The target was a substrate-binding domain-containing protein from Duodenibacillus.

Target sequence: MKNLLPLASGITATTSTSPQLLESLQKREIDLAFVTGAFSEVQGVARALIYEDDAVIVLPADLAAQKKGPWSWDDLRFCGLPLIRFVREGGGGRLNESFISTLGFDFPQRIEVDNDSTMLSLVEKGVGWALVVSSVFQQYPDDNGRLYVQRLPDAQLKHAIYLISREREMPETVEAVAAEARKIALKVA

Starting nanobody (VHH), numbered sequentially along the chain: QVQLQESGGGLVQAGGSLRLSCTTSGLENIFFYLSWFRQAPGEEREFVGAINLFKDKADYADSVKGRFTISRDNAKNTFYLQMNSLKTEDTAVYYCAASQTTGRRKPERYDYWGQGTQVTVSS

The predicted pose of the binder on its target:
């Protein structure tokens, strides 16, 4: 924020879901938004990629030790533990649920959480398994050895943050904000 | 079949530099951490440093911070430990290791190990 003040007459920030931010942008209630997901079918919106983070599966280490080799979707489907999900209102939750729907399986038991710390704690305790972005492991203690982490079986899912704006409006401001946001993303990634 | 092979060990005078290499095979899709450990005679294996498969941000033991640097060449499937300003207490067998579980500083969490390479720092 501080590095952007010379480029704008004023800054007002709000927080909402990615679909609501897109709607507000189109209604000219806001000028810029950071959103998860591409919304690539929407016309009149410019998108600048800020960063991408890979989704991984995470299991209790004790469960993972019961078989050799990488876990498949069928292994996860039939492992006896439920998939722990993010609440859909978070951007990551929406992307994960969209991806899960493409697998053609139903994971009927629902345990929902609203933050990474709770999700990882439940997996550590053997309550379930989860899809998380790999960067969560940078911020949380990594001294207990209770989690097994693996790439998605036969798939990739990236959680991406985009800066969105109305097409052809404020191009210099958009680029400056995007450049600054990319610098911040590199520091935390 | 997963294999790790260290090279580059040897005898070096205190204050000198040495670069260790770890060539990896069979790990392309399944590991989460790549790490260096070391073991002096009569001691337990000690964490030296690690990198995460998805990010190239390295973590180092306090005893080597600022002197040792970990890097990777994915095209060669090779993982490096650059050791500068070496001290006699750096004398040990150095191991590279790989894991799919958290606990990056704990040797018991690593599933795959190289055979080790001797580094001897003389005064």
């Amino acid at each position: 924020m501080k590095n952007l003040l010379p480029l704008a007459s004023g800054i007002t920030a709000t927080t909402s879901t990615s679909p609501q931010l897109l709607e507000s942008l189109q209604k000219r209630e806001i000028d810029l938004a950071f959103v998860t997901g591409a919304f690539s079918e929407v016309q009149g919106v410019a998108r600048a990629l800020i960063y991408e983070d890979d989704a991984v599966i995470v299991l209790p280490a004790d469960l993972a030790a019961q078989k050799k080799g990488p876990w498949s979707w069928d292994d996860l489907r039939f492992c006896g533990l439920p998939l722990i999900r993010f609440v859909r209102e978070g951007g990551g939750g929406r992307l994960n649920e969209s991806f899960i729907s493409t697998l053609g399986f139903d994971f009927p038991q629902r345990i929902e959480v609203d933050n990474d710390s709770t999700m990882l704690s439940l997996v550590e305790k053997g309550v379930g398994w989860a899809l998380v972005v790999s960067s969560v492991f940078q911020q949380y203690p990594d001294d207990n050895g209770r989690l097994y982490v693996q790439r998605l079986p036969d798939a990739q899912l990236k959680h991406a943050i985009y800066l969105i704006s109305r097409e052809r409006e404020m191009p210099e401001t958009v680029e400056a904000v995007a450049a600054e946001a990319r610098k911040i993303a590199l520091k935390v990634a | 079949q997963v294999q790790l092979q260290e090279s580059g060990g040897g005898l070096v005078q205190a204050g000198g530099s040495l670069r260790l290499s770890c060539t990896t095979s069979g790990l392309e899709n399944i590991f989460f951490y790549l790490s260096w450990f070391r073991q002096a005679p009569g001691e337990e294996r000690e964490f030296v440093g690690a990198i995460n498969l998805f990010k190239d941000k390295a973590d180092y033991a306090d005893s080597v911070k600022g002197r040792f640097t970990i890097s990777r060449d994915n095209a060669k499937n090779t993982f490096y430990l650059q050791m500068n300003s070496l001290k006699t207490e750096d004398t040990a067998v150095y191991y590279c290791a790989a894991s799919q579980t958290t606990g990056r500083r704990k040797p018991e969490r690593y599933d795959y190990w190289g055979q080790g390479t001797q580094v001897t720092v003389s005064s």

All structures and effects described here came from computational prediction, and no binding was measured.

## Step 1: T101L

The CDR3 edit T101L was predicted to leave binding essentially unchanged. Threonine had rested against target residues L147 and Y148, whereas leucine reached only Y148. Nearby, the binder's T102 and G103 rearranged their hydrogen bonds to the target, with no apparent net benefit. The starting design remained the reference.

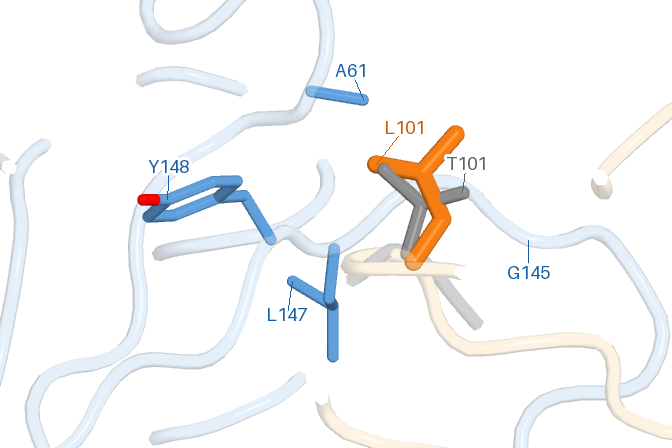
T101L near target residues A61, G145, L147 and Y148, with the old side chain gray, the new one orange and the target's residues blue. Throughout, dashed lines are the polar contacts of just the one model drawn; the text counts only contacts that most of the models share.

## Step 2: F54S

With F54S in CDR2, the nanobody was predicted to bind much more weakly. The phenylalanine ring had lain against target residues V56, S134 and R151, and the serine variant could not be placed reliably on the target. A small polar side chain probably left that surface uncovered. The edit was discarded.

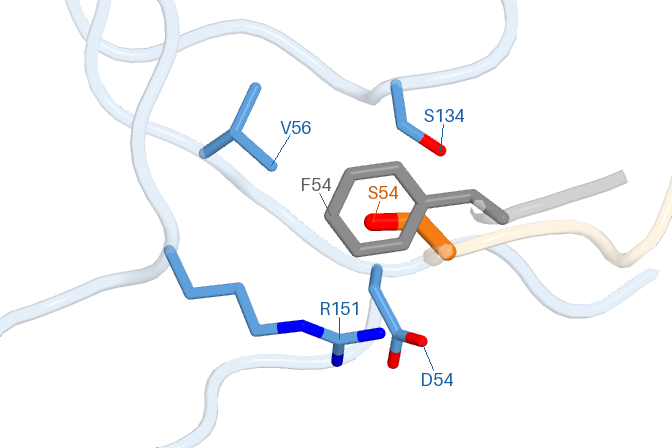
F54S with target residues D54, V56, S134 and R151.

## Step 3: F54P

F54P was predicted to destabilize the complex. No dependable binding mode emerged to show what replaced the ring's contacts with target V56, S134 and R151. Proline is compact and restricts the backbone, so it may have lacked the necessary reach or distorted CDR2. The reference kept F54.

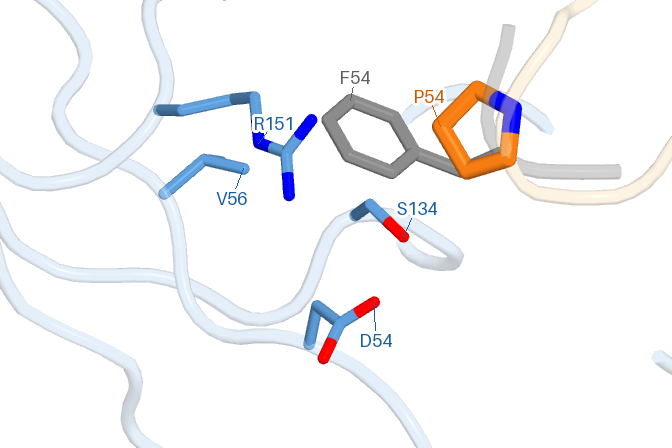
F54P beside target residues D54, V56, S134 and R151.

## Step 4: R104K

The R104K variant, edited in CDR3, was predicted to bind more tightly. Arginine had lain against target D142 and formed a salt bridge with it; lysine kept the positive charge but engaged D142 through a backbone hydrogen bond. The binder's F54 also gained contact with target V149. These small differences did not clearly explain the gain. The variant became the reference.

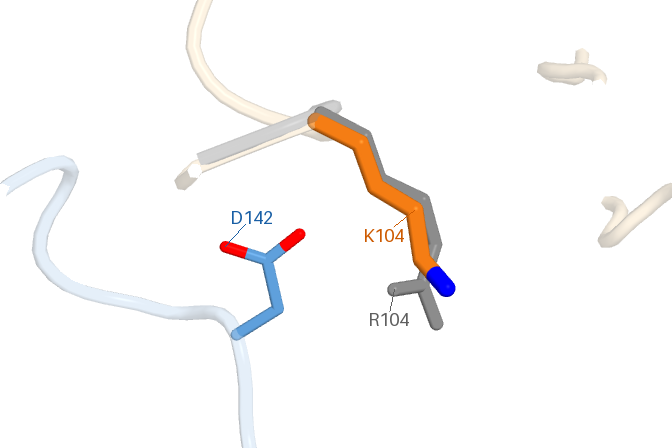
R104K and target residue D142.

## Step 5: R109H

R109H, also in CDR3, was predicted to stabilize the complex. Arginine had donated a hydrogen bond to the backbone of target N144 and touched G145, while histidine settled against both residues. The compact ring may have fitted this loop better than a long, flexible side chain, outweighing the loss of that bond and of another between binder Q100 and target Y148. The edit was carried forward.

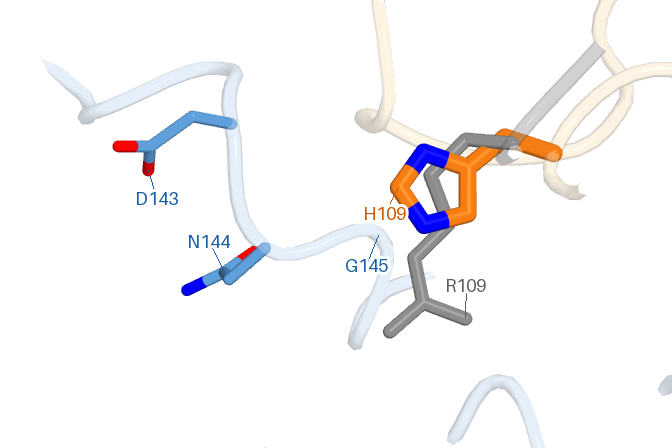
R109H alongside target residues D143, N144 and G145.

## Step 6: K104R

Restoring arginine with K104R made no appreciable difference to predicted binding. In the reference, K104 now showed close contact, a salt bridge and a backbone hydrogen bond with target D142. Arginine retained the first two, and binder Q100 regained its bond to target Y148. Either basic residue apparently suited this acidic partner once H109 was present, so the lysine advantage in step 4 was not a general one. K104 was kept.

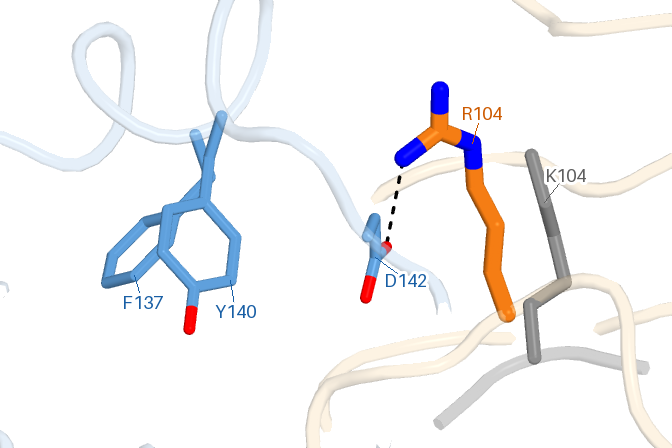
K104R with target residues F137, Y140 and D142.

## Step 7: Y33S

The CDR1 edit Y33S was predicted to weaken binding severely. Tyrosine only grazed target D142 in the reference, although it had hydrogen-bonded to it in the starting design, and the serine variant had no reliable docked position. So slight a contact did not account for the loss; the ring may instead have supported the nanobody's own binding loops. Y33 stayed.

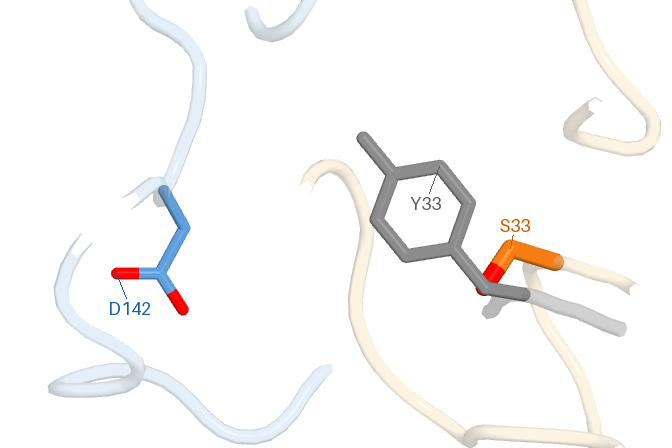
Y33S near target residue D142.

## Step 8: F54L

With F54L, predicted binding stayed about level. Phenylalanine had contacted target V56, S134, V149 and R151, whereas leucine touched only S134. In CDR3, T102 and R105 gained hydrogen bonds to target G145 and D143, respectively, while T101 lost contact with target L147. Set beside serine and proline, leucine suggested that hydrophobic bulk could suffice here without an aromatic ring. The reference was unchanged.

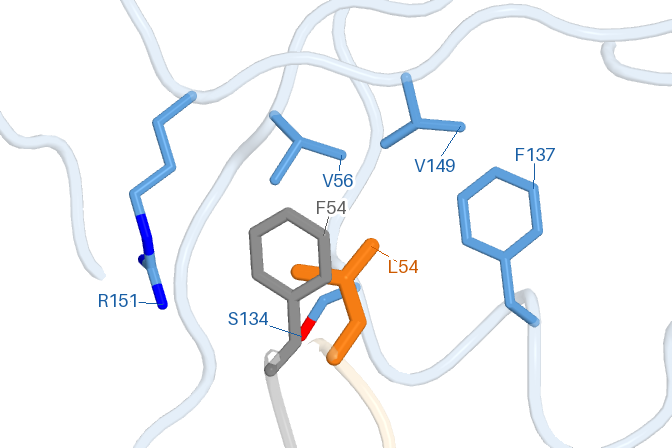
F54L among target residues V56, S134, F137, V149 and R151.

## Step 9: T101Y

Tighter binding was predicted for T101Y. Threonine had sat against target G145 and L147, while tyrosine extended to the helical residues A61 and A64 and to the strand residue Y148. Binder Q100 also recovered its hydrogen bond to target Y148. The long, flat ring probably covered nonpolar surface between helix and strand that neither threonine nor the leucine of step 1 had spanned. This design became the reference.

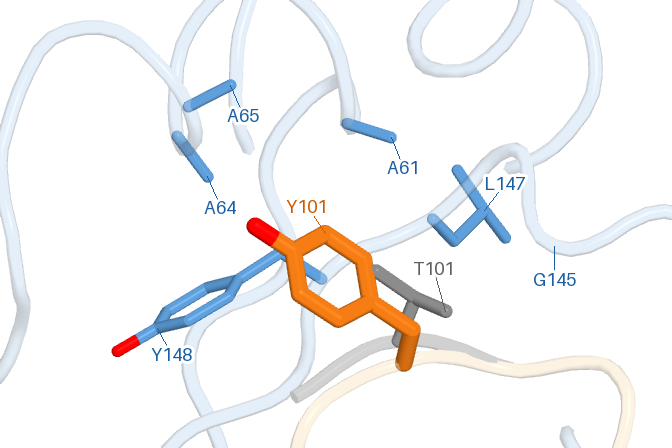
T101Y with target residues A61, A64, A65, G145, L147 and Y148.

## Step 10: Y112F

Y112F in CDR3 neither stabilized nor destabilized the predicted complex to any clear degree. Tyrosine had brushed target K68, and phenylalanine made no persistent contact. Binder residues L53, F54 and K55 also lost contacts with target R151, Q150 and Y51, respectively. The hydroxyl at this peripheral position appeared dispensable, but the edit was not adopted.

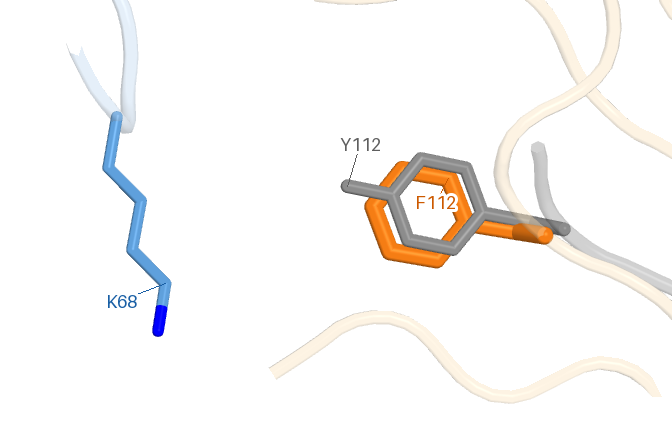
Y112F and target residue K68.

## Step 11: Q100E

Q100E in CDR3 was predicted to destabilize the complex greatly. Glutamine had rested against target Y148, hydrogen-bonded to it, and paired its backbone with that of target V149. The glutamate variant yielded no trustworthy arrangement of the complex. Although similar in size, glutamate lacks a side-chain hydrogen-bond donor, and its charge was probably costly to bury against this strand. Q100 was retained.

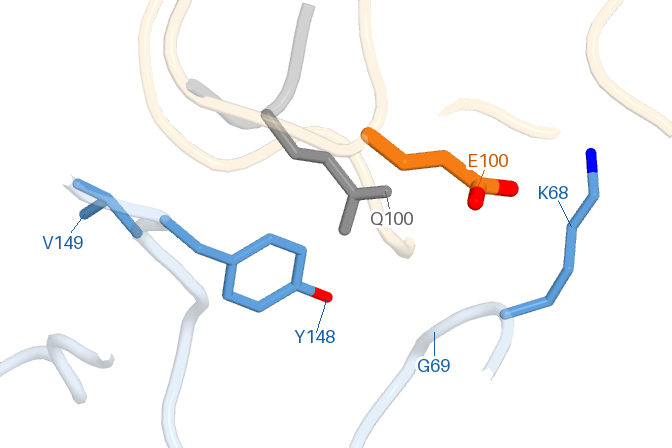
Q100E laid onto the earlier design's pose, with target residues K68, G69, Y148 and V149.

## Step 12: F54Y

The F54Y variant was predicted to bind more tightly. Phenylalanine had contacted target V56, S134, V149, Q150 and R151; the nanobody now shifted, placing tyrosine against the helical residues S134 and F137. Binder I30 moved from target P70 to R151, and binder Y33 and N52 gained hydrogen bonds to the target's D143 backbone and D142, respectively. Binder F32 and L53 lost their respective contacts with target V149 and R151.

Tyrosine preserved the bulk that this position seemed to need. Its hydroxyl had no identified partner, so the gain may have come from the repositioned interface as a whole. The variant became the reference.

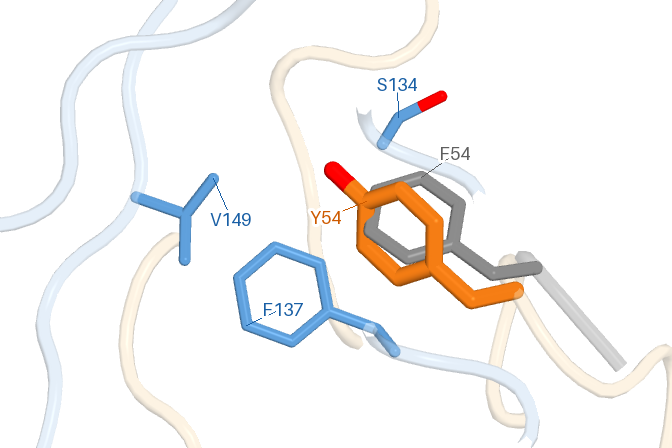
F54Y with target residues S134, F137 and V149, the old binder laid onto the new pose.

## Step 13: G26F

For G26F in CDR1, the prediction was weaker binding. Neither glycine nor phenylalanine made lasting contact with the target. Binder F32 regained target V149, but hydrogen bonds were lost from binder Y33 to target D143 and from binder T102 to target D143 and N144. The effect was presumably indirect, perhaps because CDR1 needed the backbone freedom of glycine. The edit was dropped.

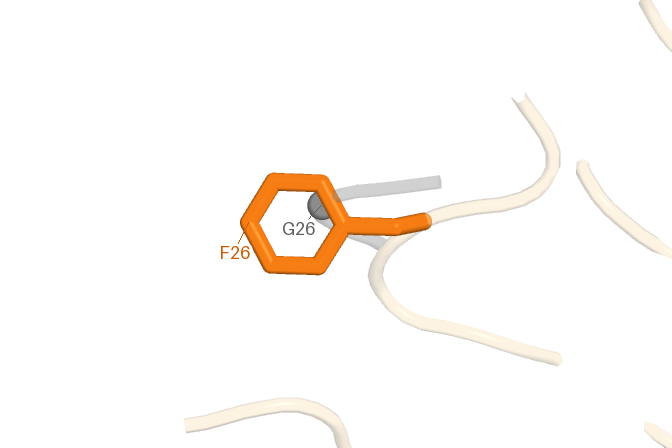
G26F, with no target residue close enough to be drawn.

## Step 14: R105I

R105I in CDR3 left the predicted stability of the complex about the same. Arginine had formed a salt bridge with target D143, which isoleucine only skimmed. The ion pair apparently contributed little, as can happen when water competes for exposed charges. R105 remained in the reference.

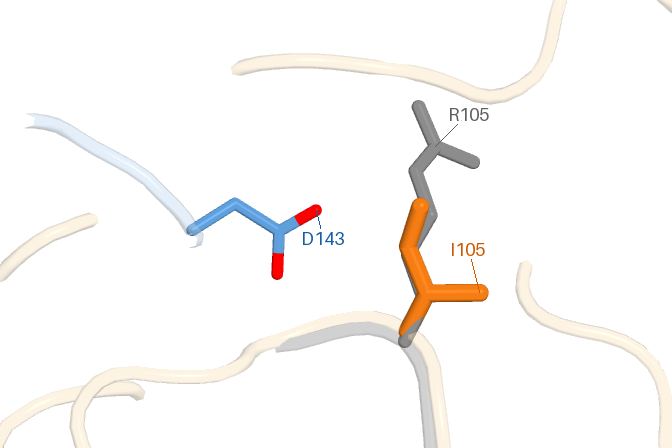
R105I next to target residue D143.

## Step 15: D111E

The CDR3 edit D111E was predicted to destabilize the complex. Aspartate had made marginal contact with target K68 and G69, whereas glutamate lightly touched target Y148 and the nanobody shifted. Binder F32 regained target V149, but the contacts that binder I30, Y33 and N52 had acquired in step 12 disappeared. With the charge unchanged, the extra methylene may have disturbed that arrangement. D111 was kept.

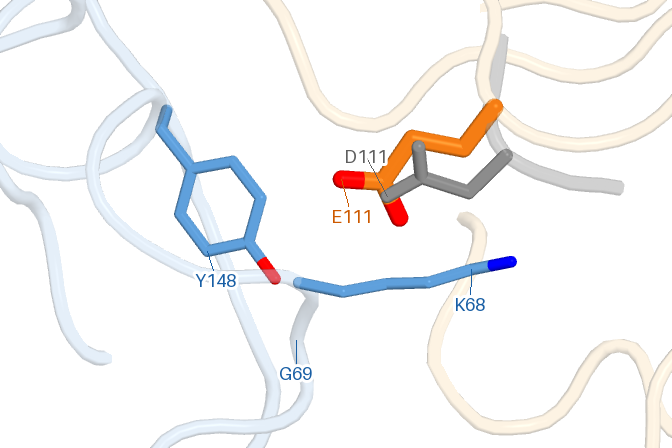
D111E with target residues K68, G69 and Y148.

## Final design

The best design was the step 12 reference, which combined F54Y, T101Y, R104K and R109H. It was predicted to bind much more tightly than the starting nanobody, and its interface was modelled with confidence.

Final sequence: QVQLQESGGGLVQAGGSLRLSCTTSGLENIFFYLSWFRQAPGEEREFVGAINLYKDKADYADSVKGRFTISRDNAKNTFYLQMNSLKTEDTAVYYCAASQYTGKRKPEHYDYWGQGTQVTVSS

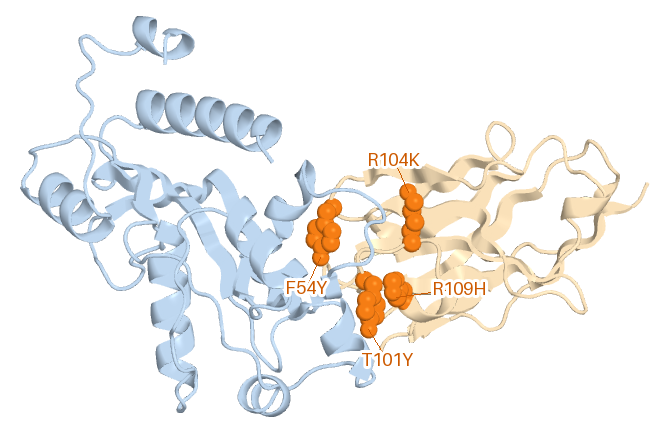
The whole final complex, with the target pale blue, the binder pale orange and the side chains that differ from the start as orange spheres.

## What the predictions favor

The modelled interface centered on binder positions 100 to 102, running along the target's L147 to V149 strand and the preceding loop. The predictions favored neutral glutamine over glutamate at 100, and tyrosine at 101 to bridge target Y148 and the helix bearing A61 and A64. T102, never edited, made extensive hydrogen bonds to the target from D143 to L147.

Binder position 54 called for a large side chain, with tyrosine against target S134 and F137 faring best and leucine comparable to phenylalanine. The target's acidic D142 and D143 were met by binder Y33, N52, K55, K104 and R105. Lysine or arginine served at 104, the charge at 105 was expendable, and histidine was preferred to arginine at 109.

The edits to avoid, by these predictions, were serine or proline at 54, serine at 33, and a negative charge at 100. Binder G26 and D111 were also better left in place than changed to phenylalanine and glutamate, even though they had little or no contact with the target.